The target is the crossover junction endodeoxyribonuclease RuvC from Candidatus Magasanikbacteria.

Target sequence: MIILGFDPGYHRVGWGVASGGTQKIVADAWGCIETDPTQDLPERLLHIYHDAQKILKKHRPAIVVIEKLYFAQSVTTALKVAEARGVLLLATAEFKIPVYEISPAQVKQQLTGFGAAKKFQMQEMVKIIFKMNEIPRPDDAADALALAYCGFIKIGAHYRP

Starting binder sequence: DYAKEREANAGKLFELIDLYKEKGKGDPELAKRIKKEYKKTVKRLKKLIKENPDFAHLPATYDAMYEYYFEQ

The predicted pose of the binder on its target:
Amino acid sequence: MIILGFDPGYHRVGWGVASGGTQKIVADAWGCIETDPTQDLPERLLHIYHDAQKILKKHRPAIVVIEKLYFAQSVTTALKVAEARGVLLLATAEFKIPVYEISPAQVKQQLTGFGAAKKFQMQEMVKIIFKMNEIPRPDDAADALALAYCGFIKIGAHYRP
Amino acid sequence: DYAKEREANAGKLFELIDLYKEKGKGDPELAKRIKKEYKKTVKRLKKLIKENPDFAHLPATYDAMYEYYFEQ
């Protein structure tokens, strides 16, 4: 089973690809889509779209996990994140891959058992879950790997050992 | 209130681990404290699992974290 997480952001889109299951999970690849801030918005969205297509085509995930939009900051920032998120959803739909949406609090609960987990606690759990020597960088890629792991938890929730 | 206690205890475990990483492996009193907090954390997670079985993976995750730092 291959699951891809997308962490949509204003300047960067985190992505992470994982395989296996909750008992034995492997981080196959991770990184960020980084756009040029000097380009106009349409060109930046086109860049995100093309990179998302490359990632989806290369890894052929069975599920894409994407974080629900959260309005903790300015409306302007949230709108730009929503635009990037829409482009990622469009690319995913072209590959006919099902999407699982999850809230930030649910991600924290699934990784730590606590909905109010701090960023460093989340990063530590990603490192441990994926058996890494260091916290994956950049931070957006680690967040995307956390989303991929939540996809495995969702599928595994229907399996009771 | 009970949920707050669980979150506070998990936060304490992470704080102690961060301190252990700074001091290195030469502090047996800190290692002993971490083992106590890790056991408390796993015990409280068992109650969470009763309330929501979707968290059944968490004790193994915390066991793996403890093994990463303290067991070979």

All structures and effects described here come from computational prediction rather than measurement, and real binding may differ.

## Mutant 1: E7R and Y69F

In the starting binder, our first baseline, Glu7 grazes the target's Phe114 and Ala116, while Tyr69 hydrogen-bonds to its Glu124 and Lys127. Together, E7R and Y69F are predicted to be damaging. No reliable binding pose emerges. Reversing a charge or removing the tyrosine hydroxyl could each be responsible.

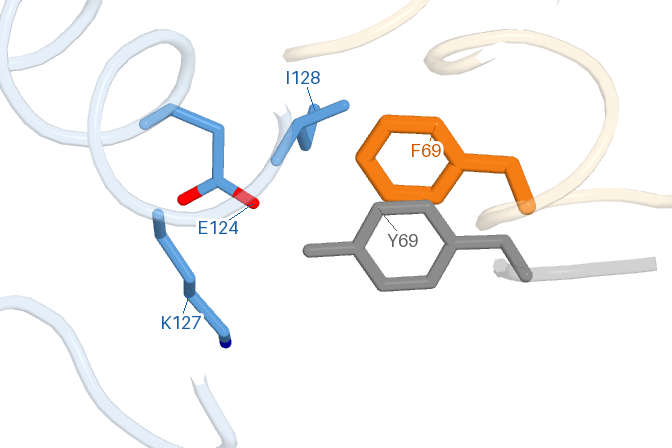
Y69F near the target's Glu124, Lys127 and Ile128, with the old side chain gray, the new one orange and target residues blue. Throughout, dashed lines are the polar contacts of just the one model drawn; only those that persist from model to model count as bonds in the text.

## Mutant 2: A60F

Ala60, in the binder's third helix, has no consistent target contact. With A60F, the modelled interaction gets much stronger, and this mutant becomes the baseline.

Phe60 rests against the target's Gln23, and the binder repositions. Its Arg6 now hydrogen-bonds to the backbone of target Gly113, and its Glu7 to Gln109 and the Gly115 backbone, although its Phe14 leaves Phe120 and Glu124. The benefit probably comes from both the added surface and the new seating.

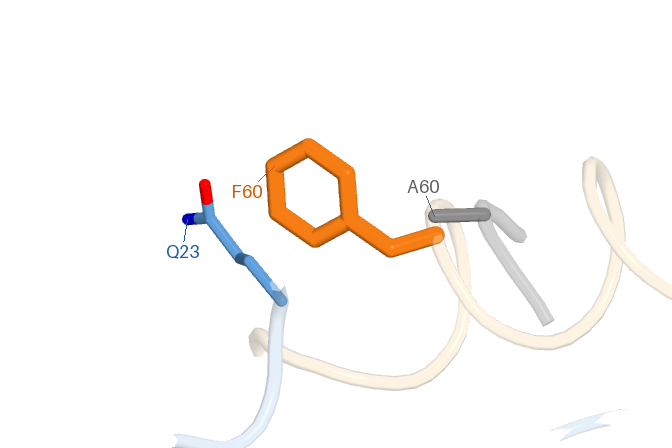
A60F beside the target's Gln23.

## Mutant 3: Y68F

The binder's Tyr68 lies against target Lys127 and Ile128 and hydrogen-bonds to the lysine. Y68F is predicted to be highly damaging. The ring keeps its packing but loses the hydrogen bond, suggesting that Lys127 needs a polar partner here. The bond between binder Glu7 and target Gln109 also disappears.

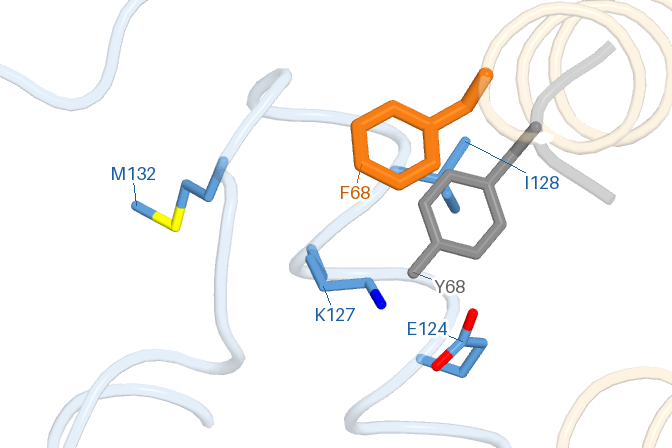
Y68F with the target's Glu124, Lys127, Ile128 and Met132.

## Mutant 4: E7D

E7D shortens a first-helix side chain that touches target Phe114 and hydrogen-bonds to Gln109 and the Gly115 backbone. The modelled interaction gets much weaker. Asp7 retains the Phe114 and Gly115 contacts but misses Gln109. Since the charge is unchanged, the likely problem is reach.

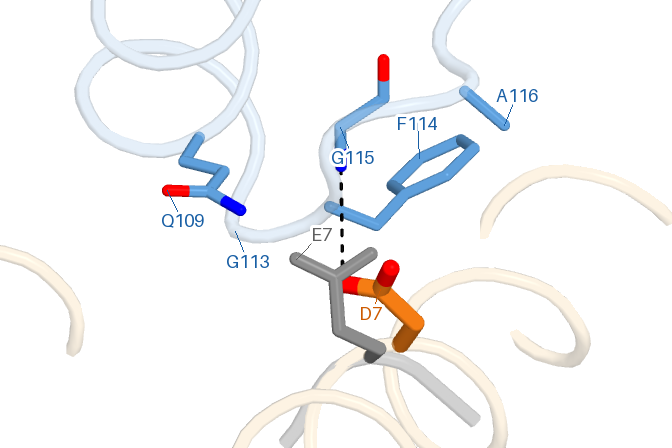
E7D with the target's Gln109 and Gly113 through Ala116.

## Mutant 5: F55Y and F60Y

These changes add hydroxyls to the binder's Phe55, a loop residue against target Gln109, and Phe60, which meets target Gln23. The pair is predicted to be very damaging. Tyr55 stays on Gln109, but Tyr60 finds no stable partner, and binder Glu7 loses its Gln109 bond. Losing the Gln23 contact may matter, though neither change is tested alone.

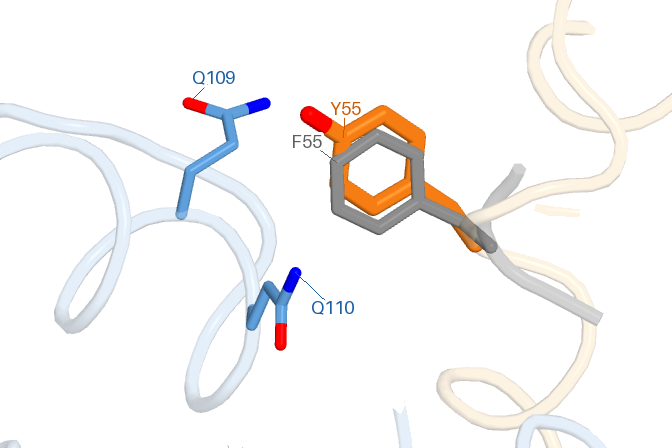
F55Y beside the target's Gln109 and Gln110.

## Mutant 6: A10W

Ala10, in the binder's first helix, sits against target Gly113 and Phe114. A10W makes the modelled interaction far weaker. Trp10 touches only Phe114, and the binder's Glu7 loses its hydrogen bonds to Gln109 and Gly115. The bulky ring probably pushes the helix away from this target loop.

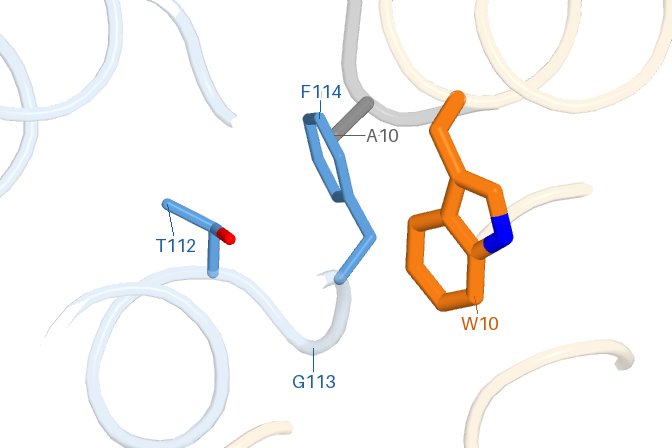
A10W with the target's Thr112, Gly113 and Phe114, the old binder overlaid on the new pose.

## Mutant 7: A10S

A10S adds just a hydroxyl to the same alanine, against target Gly113 and Phe114. It is predicted to be severely damaging. Ser10 keeps the same neighbors, so the contacts do not explain the result. Possibly a polar group is costly to bury here, or serine supports the helix less well.

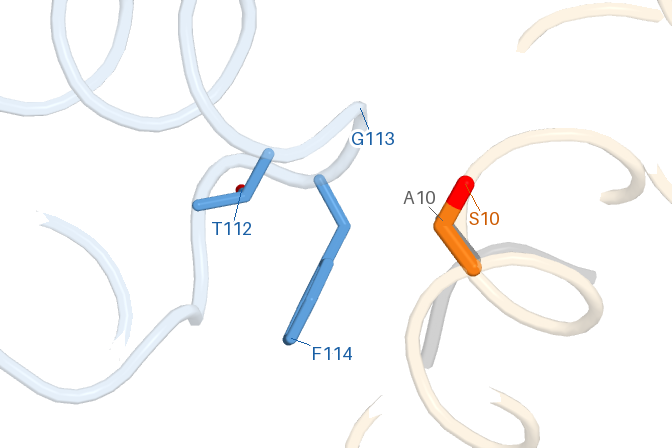
A10S with the target's Thr112, Gly113 and Phe114.

## Mutant 8: F14W and T61D

The binder's Phe14 nestles among target Thr112, Phe114, Gln121 and Met125, while its Thr61 touches Ile129 and hydrogen-bonds to Tyr149. With F14W and T61D, the modelled interaction weakens greatly.

Trp14 keeps its neighbors and bonds to the Thr112 backbone. Asp61 abandons its site for a salt bridge with target Arg160, and binder Arg6 and Glu7 lose their bonds to Gly113 and Gln109. A charge may be unwelcome in the largely nonpolar site at 61, but the tryptophan could also contribute.

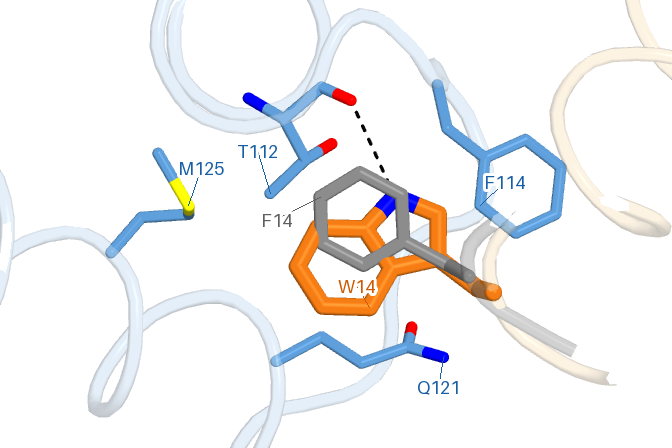
F14W among the target's Thr112, Phe114, Gln121 and Met125.

## Mutant 9: R6A and E7I

The binder's Arg6 hydrogen-bonds to the target's Gly113 backbone, and Glu7 to Gln109 and the Gly115 backbone. Combining R6A with E7I is predicted to be highly damaging. The binder has no dependable placement, plausibly because neither new side chain can form those bonds.

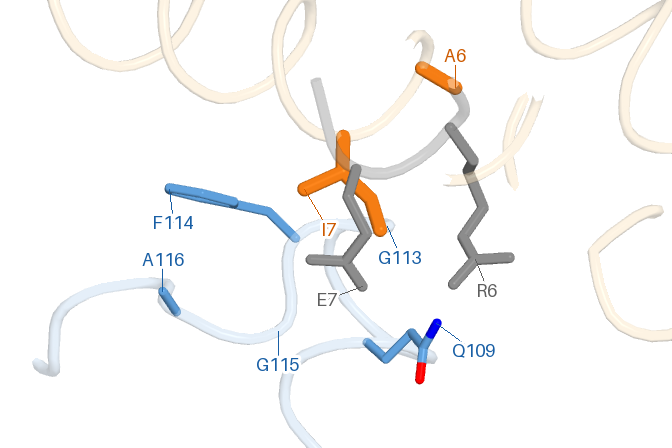
E7I and R6A with the target's Gln109 and Gly113 through Ala116.

## Mutant 10: D54F and Y68E

Asp54, in a binder loop, has no lasting target contact, while Tyr68 hydrogen-bonds to target Lys127 and leans on it and Ile128. D54F with Y68E is predicted to be advantageous, and both enter the baseline.

Phe54 covers the target's Gln106 and Gln110, and its backbone hydrogen-bonds to Gln110. Glu68 forms a salt bridge with Lys127 and still touches Ile128, while binder Thr61 loses its bond to Tyr149. Extra packing and a charged partner for the lysine could both help.

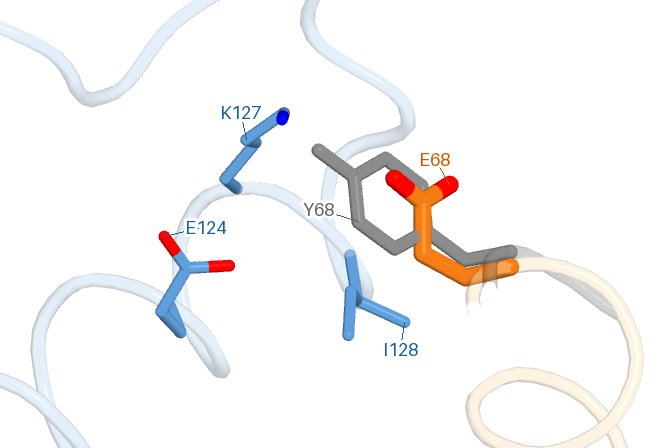
Y68E with the target's Glu124, Lys127 and Ile128.

## Mutant 11: A10M, L58T and A64S

The binder's Ala10 contacts target Gly113 and Phe114, Leu58 contacts Gly113, and Ala64 only brushes Ile128. After A10M, L58T and A64S, the modelled interaction is much weaker.

Met10 retains only Gly113, Thr58 loses its contact, and Ser64 remains marginal. The binder shifts, breaking the bonds from its Arg6 and Phe54 to the target. A disturbed fit around Gly113 is a plausible cause.

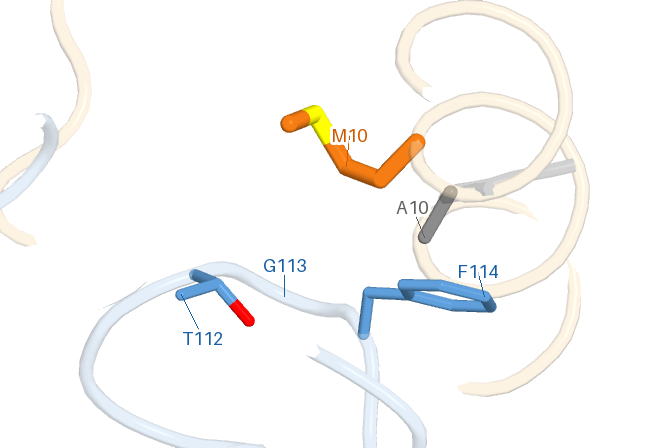
A10M with the target's Thr112, Gly113 and Phe114.

## Mutant 12: E67R and E68Y

The binder's Glu67 has no regular target partner, while Glu68 pairs with target Lys127 and touches Ile128. With E67R and E68Y, the modelled interaction gets weaker.

Arg67 also finds no partner, and Tyr68 replaces the salt bridge with a hydrogen bond. Binder Lys21 gains a salt bridge to target Glu124, but Arg6 loses its Gly113 bond. A more positive helix may suit the area near Lys127 less well.

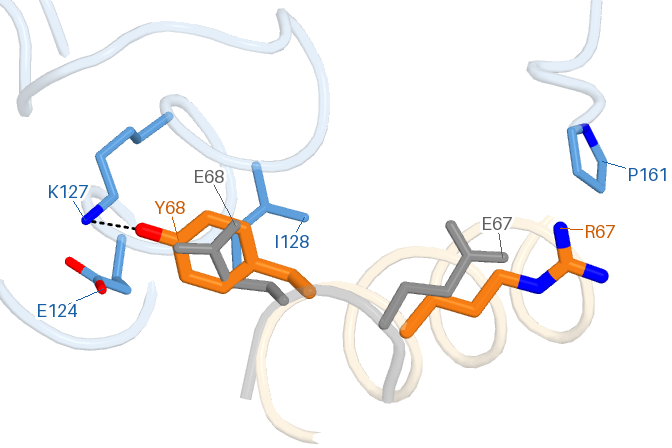
E68Y and E67R with the target's Glu124, Lys127, Ile128 and Pro161.

## Mutant 13: Y62R

Tyr62, in the binder's third helix, presses against target Thr112 and hydrogen-bonds to its backbone. Y62R is predicted to be very damaging. Arg62 holds no consistent contact, suggesting that a flexible, charged chain cannot replace a rigid ring that both packs and positions a hydroxyl.

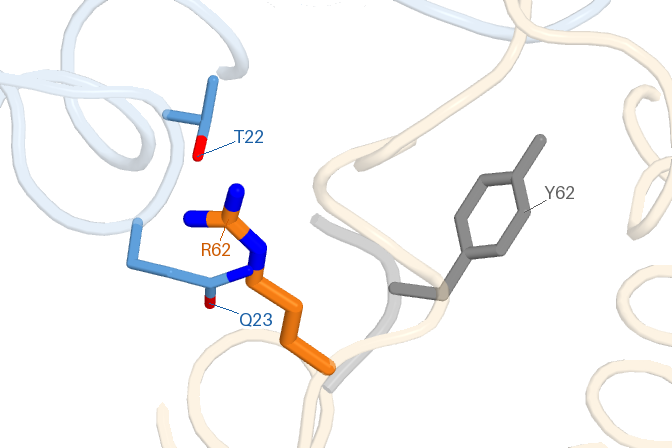
Y62R with the target's Thr22 and Gln23, the old binder overlaid on the new pose.

## Mutant 14: E7Y, H57V and T61M

The binder's Glu7 engages target Phe114 and the Gly115 backbone. His57 bonds to the target's Gln110 backbone and touches Tyr149 and Ile153, while Thr61 skims Leu111, Met125 and Tyr149. E7Y, H57V and T61M together leave the modelled interaction far weaker. No trustworthy pose results, perhaps because polar anchors in two helices are replaced at once.

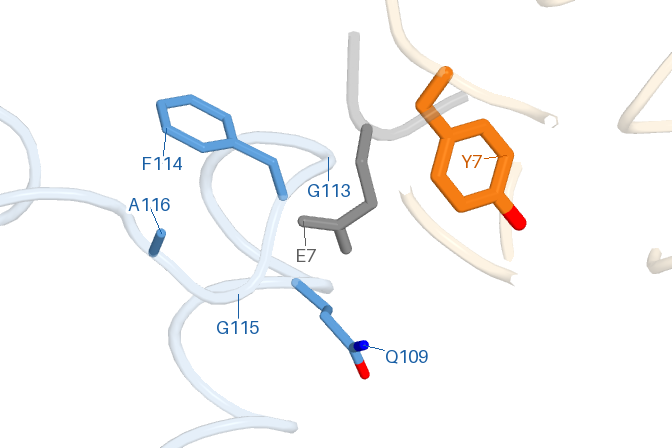
E7Y with the target's Gln109 and Gly113 through Ala116, the mutant overlaid on the earlier pose.

## Mutant 15: T61L and E67R

The binder's Thr61 only lightly meets target Leu111, Met125 and Tyr149, and Glu67 has no firm contact. T61L with E67R is predicted to be highly damaging.

Leu61 reaches the target's Ile129 and Tyr149, while Arg67 remains unpaired. The binder moves, and its first helix loses contacts with Thr112, Gly113 and Gly115. That loss may outweigh the new packing, though it is unclear which change causes it.

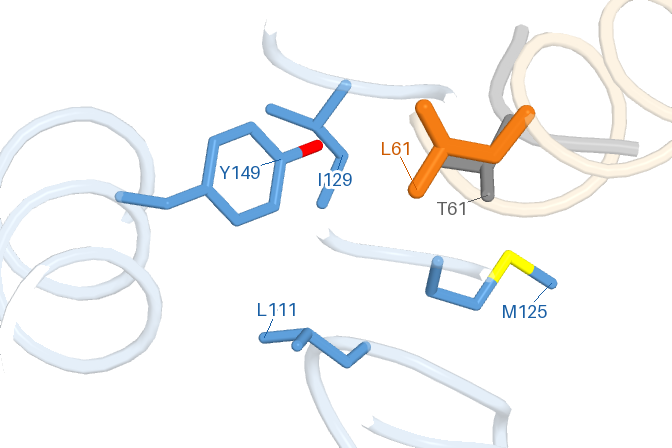
T61L with the target's Leu111, Met125, Ile129 and Tyr149.

## Mutant 16: E7K, F14L and L58F

All three binder residues meet the target stretch from Thr112 to Gly115: Glu7 at Phe114 and Gly115, Phe14 at Thr112 and Phe114, and Leu58 at Gly113. Under E7K, F14L and L58F, the modelled interaction weakens sharply. The pose becomes uncertain, so the reversed charge, the lost ring and the added bulk all remain possible causes.

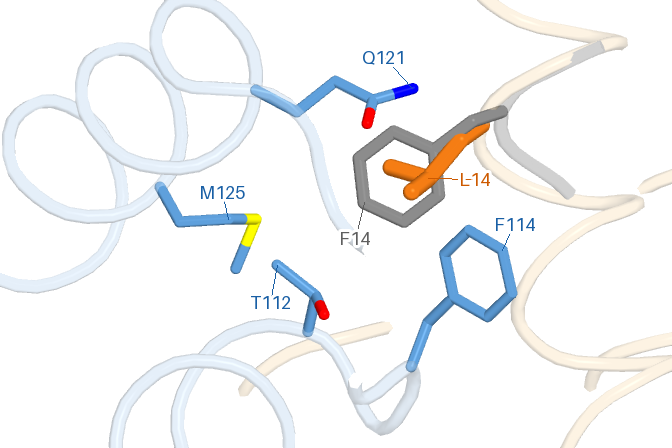
F14L among the target's Thr112, Phe114, Gln121 and Met125.

## Mutant 17: T41I, T61L and E68Y

Thr41, in the binder's second helix, has no persistent target contact. Thr61 grazes target Leu111, Met125 and Tyr149, and Glu68 forms a salt bridge with target Lys127. With T41I, T61L and E68Y, the modelled interaction gets stronger, and all three join the baseline.

Leu61 now fits against the target's Leu111, Met125, Ile129 and Tyr149. Tyr68 hydrogen-bonds to Lys127, and Ile41 gains no contact. Filling the hydrophobic pocket is an appealing explanation, but T61L and E68Y each fared poorly alongside E67R, so context matters and no single change earns the credit.

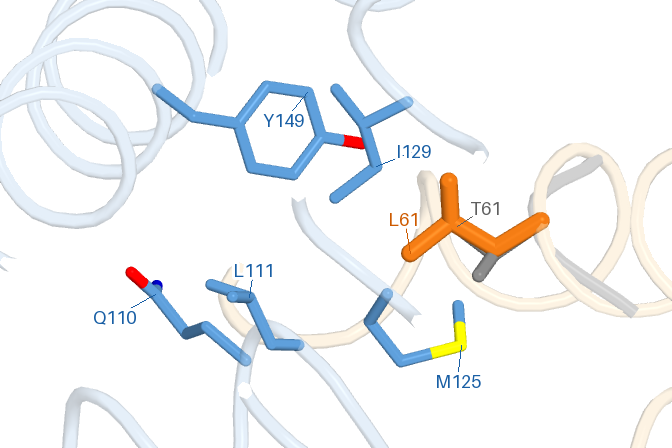
T61L with the target's Gln110, Leu111, Met125, Ile129 and Tyr149.

## Mutant 18: A10L

A10L enlarges the binder alanine that lies against target Gly113 and Phe114. The change is predicted to be severely damaging. Leu10 trades Gly113 for Thr112, and binder Glu7 loses its bonds to Gln109 and Gly115. As with tryptophan, extra bulk appears to disrupt the neighboring hydrogen bonds.

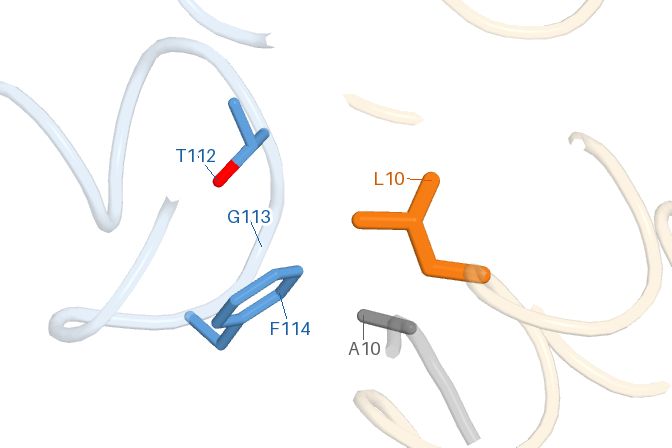
A10L with the target's Thr112, Gly113 and Phe114.

## Mutant 19: M65Y

Met65, in the binder's third helix, rests on target Met125. M65Y is predicted to be tolerated, with essentially no difference, and the baseline keeps methionine. Tyr65 retains Met125, adds Ile128 and hydrogen-bonds to the target's Leu111 backbone. However, binder Phe14 loses Gln121 and Leu61 loses Met125, so gains and losses may cancel.

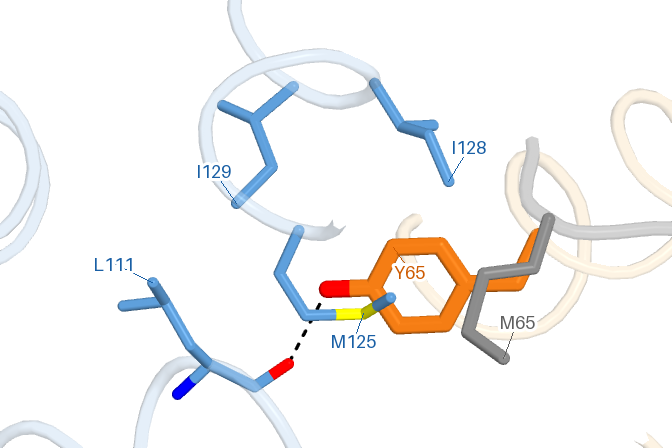
M65Y with the target's Leu111, Met125, Ile128 and Ile129.

## What the predictions favor

The best design is mutant 17, carrying T41I, D54F, A60F and T61L, with position 68 back to tyrosine. Its modelled interaction is much stronger than that of the starting binder, and its pose is predicted with confidence.

Final binder sequence: DYAKEREANAGKLFELIDLYKEKGKGDPELAKRIKKEYKKIVKRLKKLIKENPFFAHLPFLYDAMYEYYFEQ

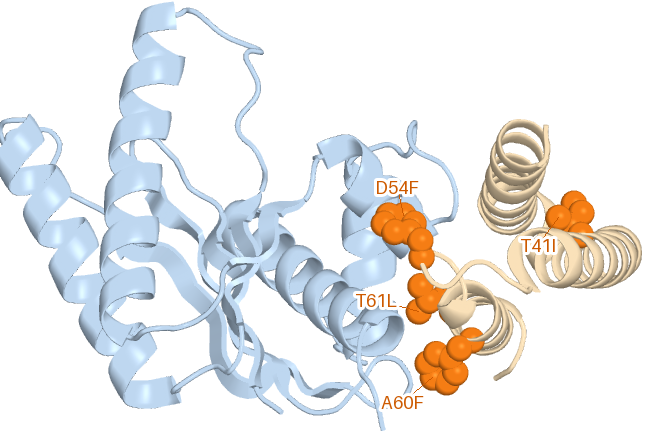
The final complex, with the target pale blue, the binder pale orange and side chains that differ from the start as orange spheres.

The predictions favor a close fit to the target's Thr112 to Gly115 stretch. The binder's Arg6, Glu7 and Tyr62 hydrogen-bond to the backbone there, and Glu7 is long enough to reach Gln109 too. Binder position 10 favors small, nonpolar alanine, with Phe14 and Leu58 packing nearby.

Along the binder's third helix and the loop before it, the predictions favor phenylalanine at 60 against target Gln23. The best design also uses Phe54 and Phe55 to cover target glutamines, His57 to bond to the Gln110 backbone, and Leu61 to fill the pocket of Leu111, Met125, Ile129 and Tyr149. Binder position 65 accepts methionine or tyrosine. Position 68 favors a polar partner for target Lys127, either tyrosine or glutamate depending on context, while Tyr69 bonds to target Glu124.

The predictions argue against bulk or a hydroxyl at binder position 10, shortening Glu7, arginine at 62 and phenylalanine at 68. Arginine at 67 and aspartate at 61 are also suspect, though they appear only in combinations. Throughout, a new contact is a poor bargain if it loosens the binder's hold on the target loop around Gly113.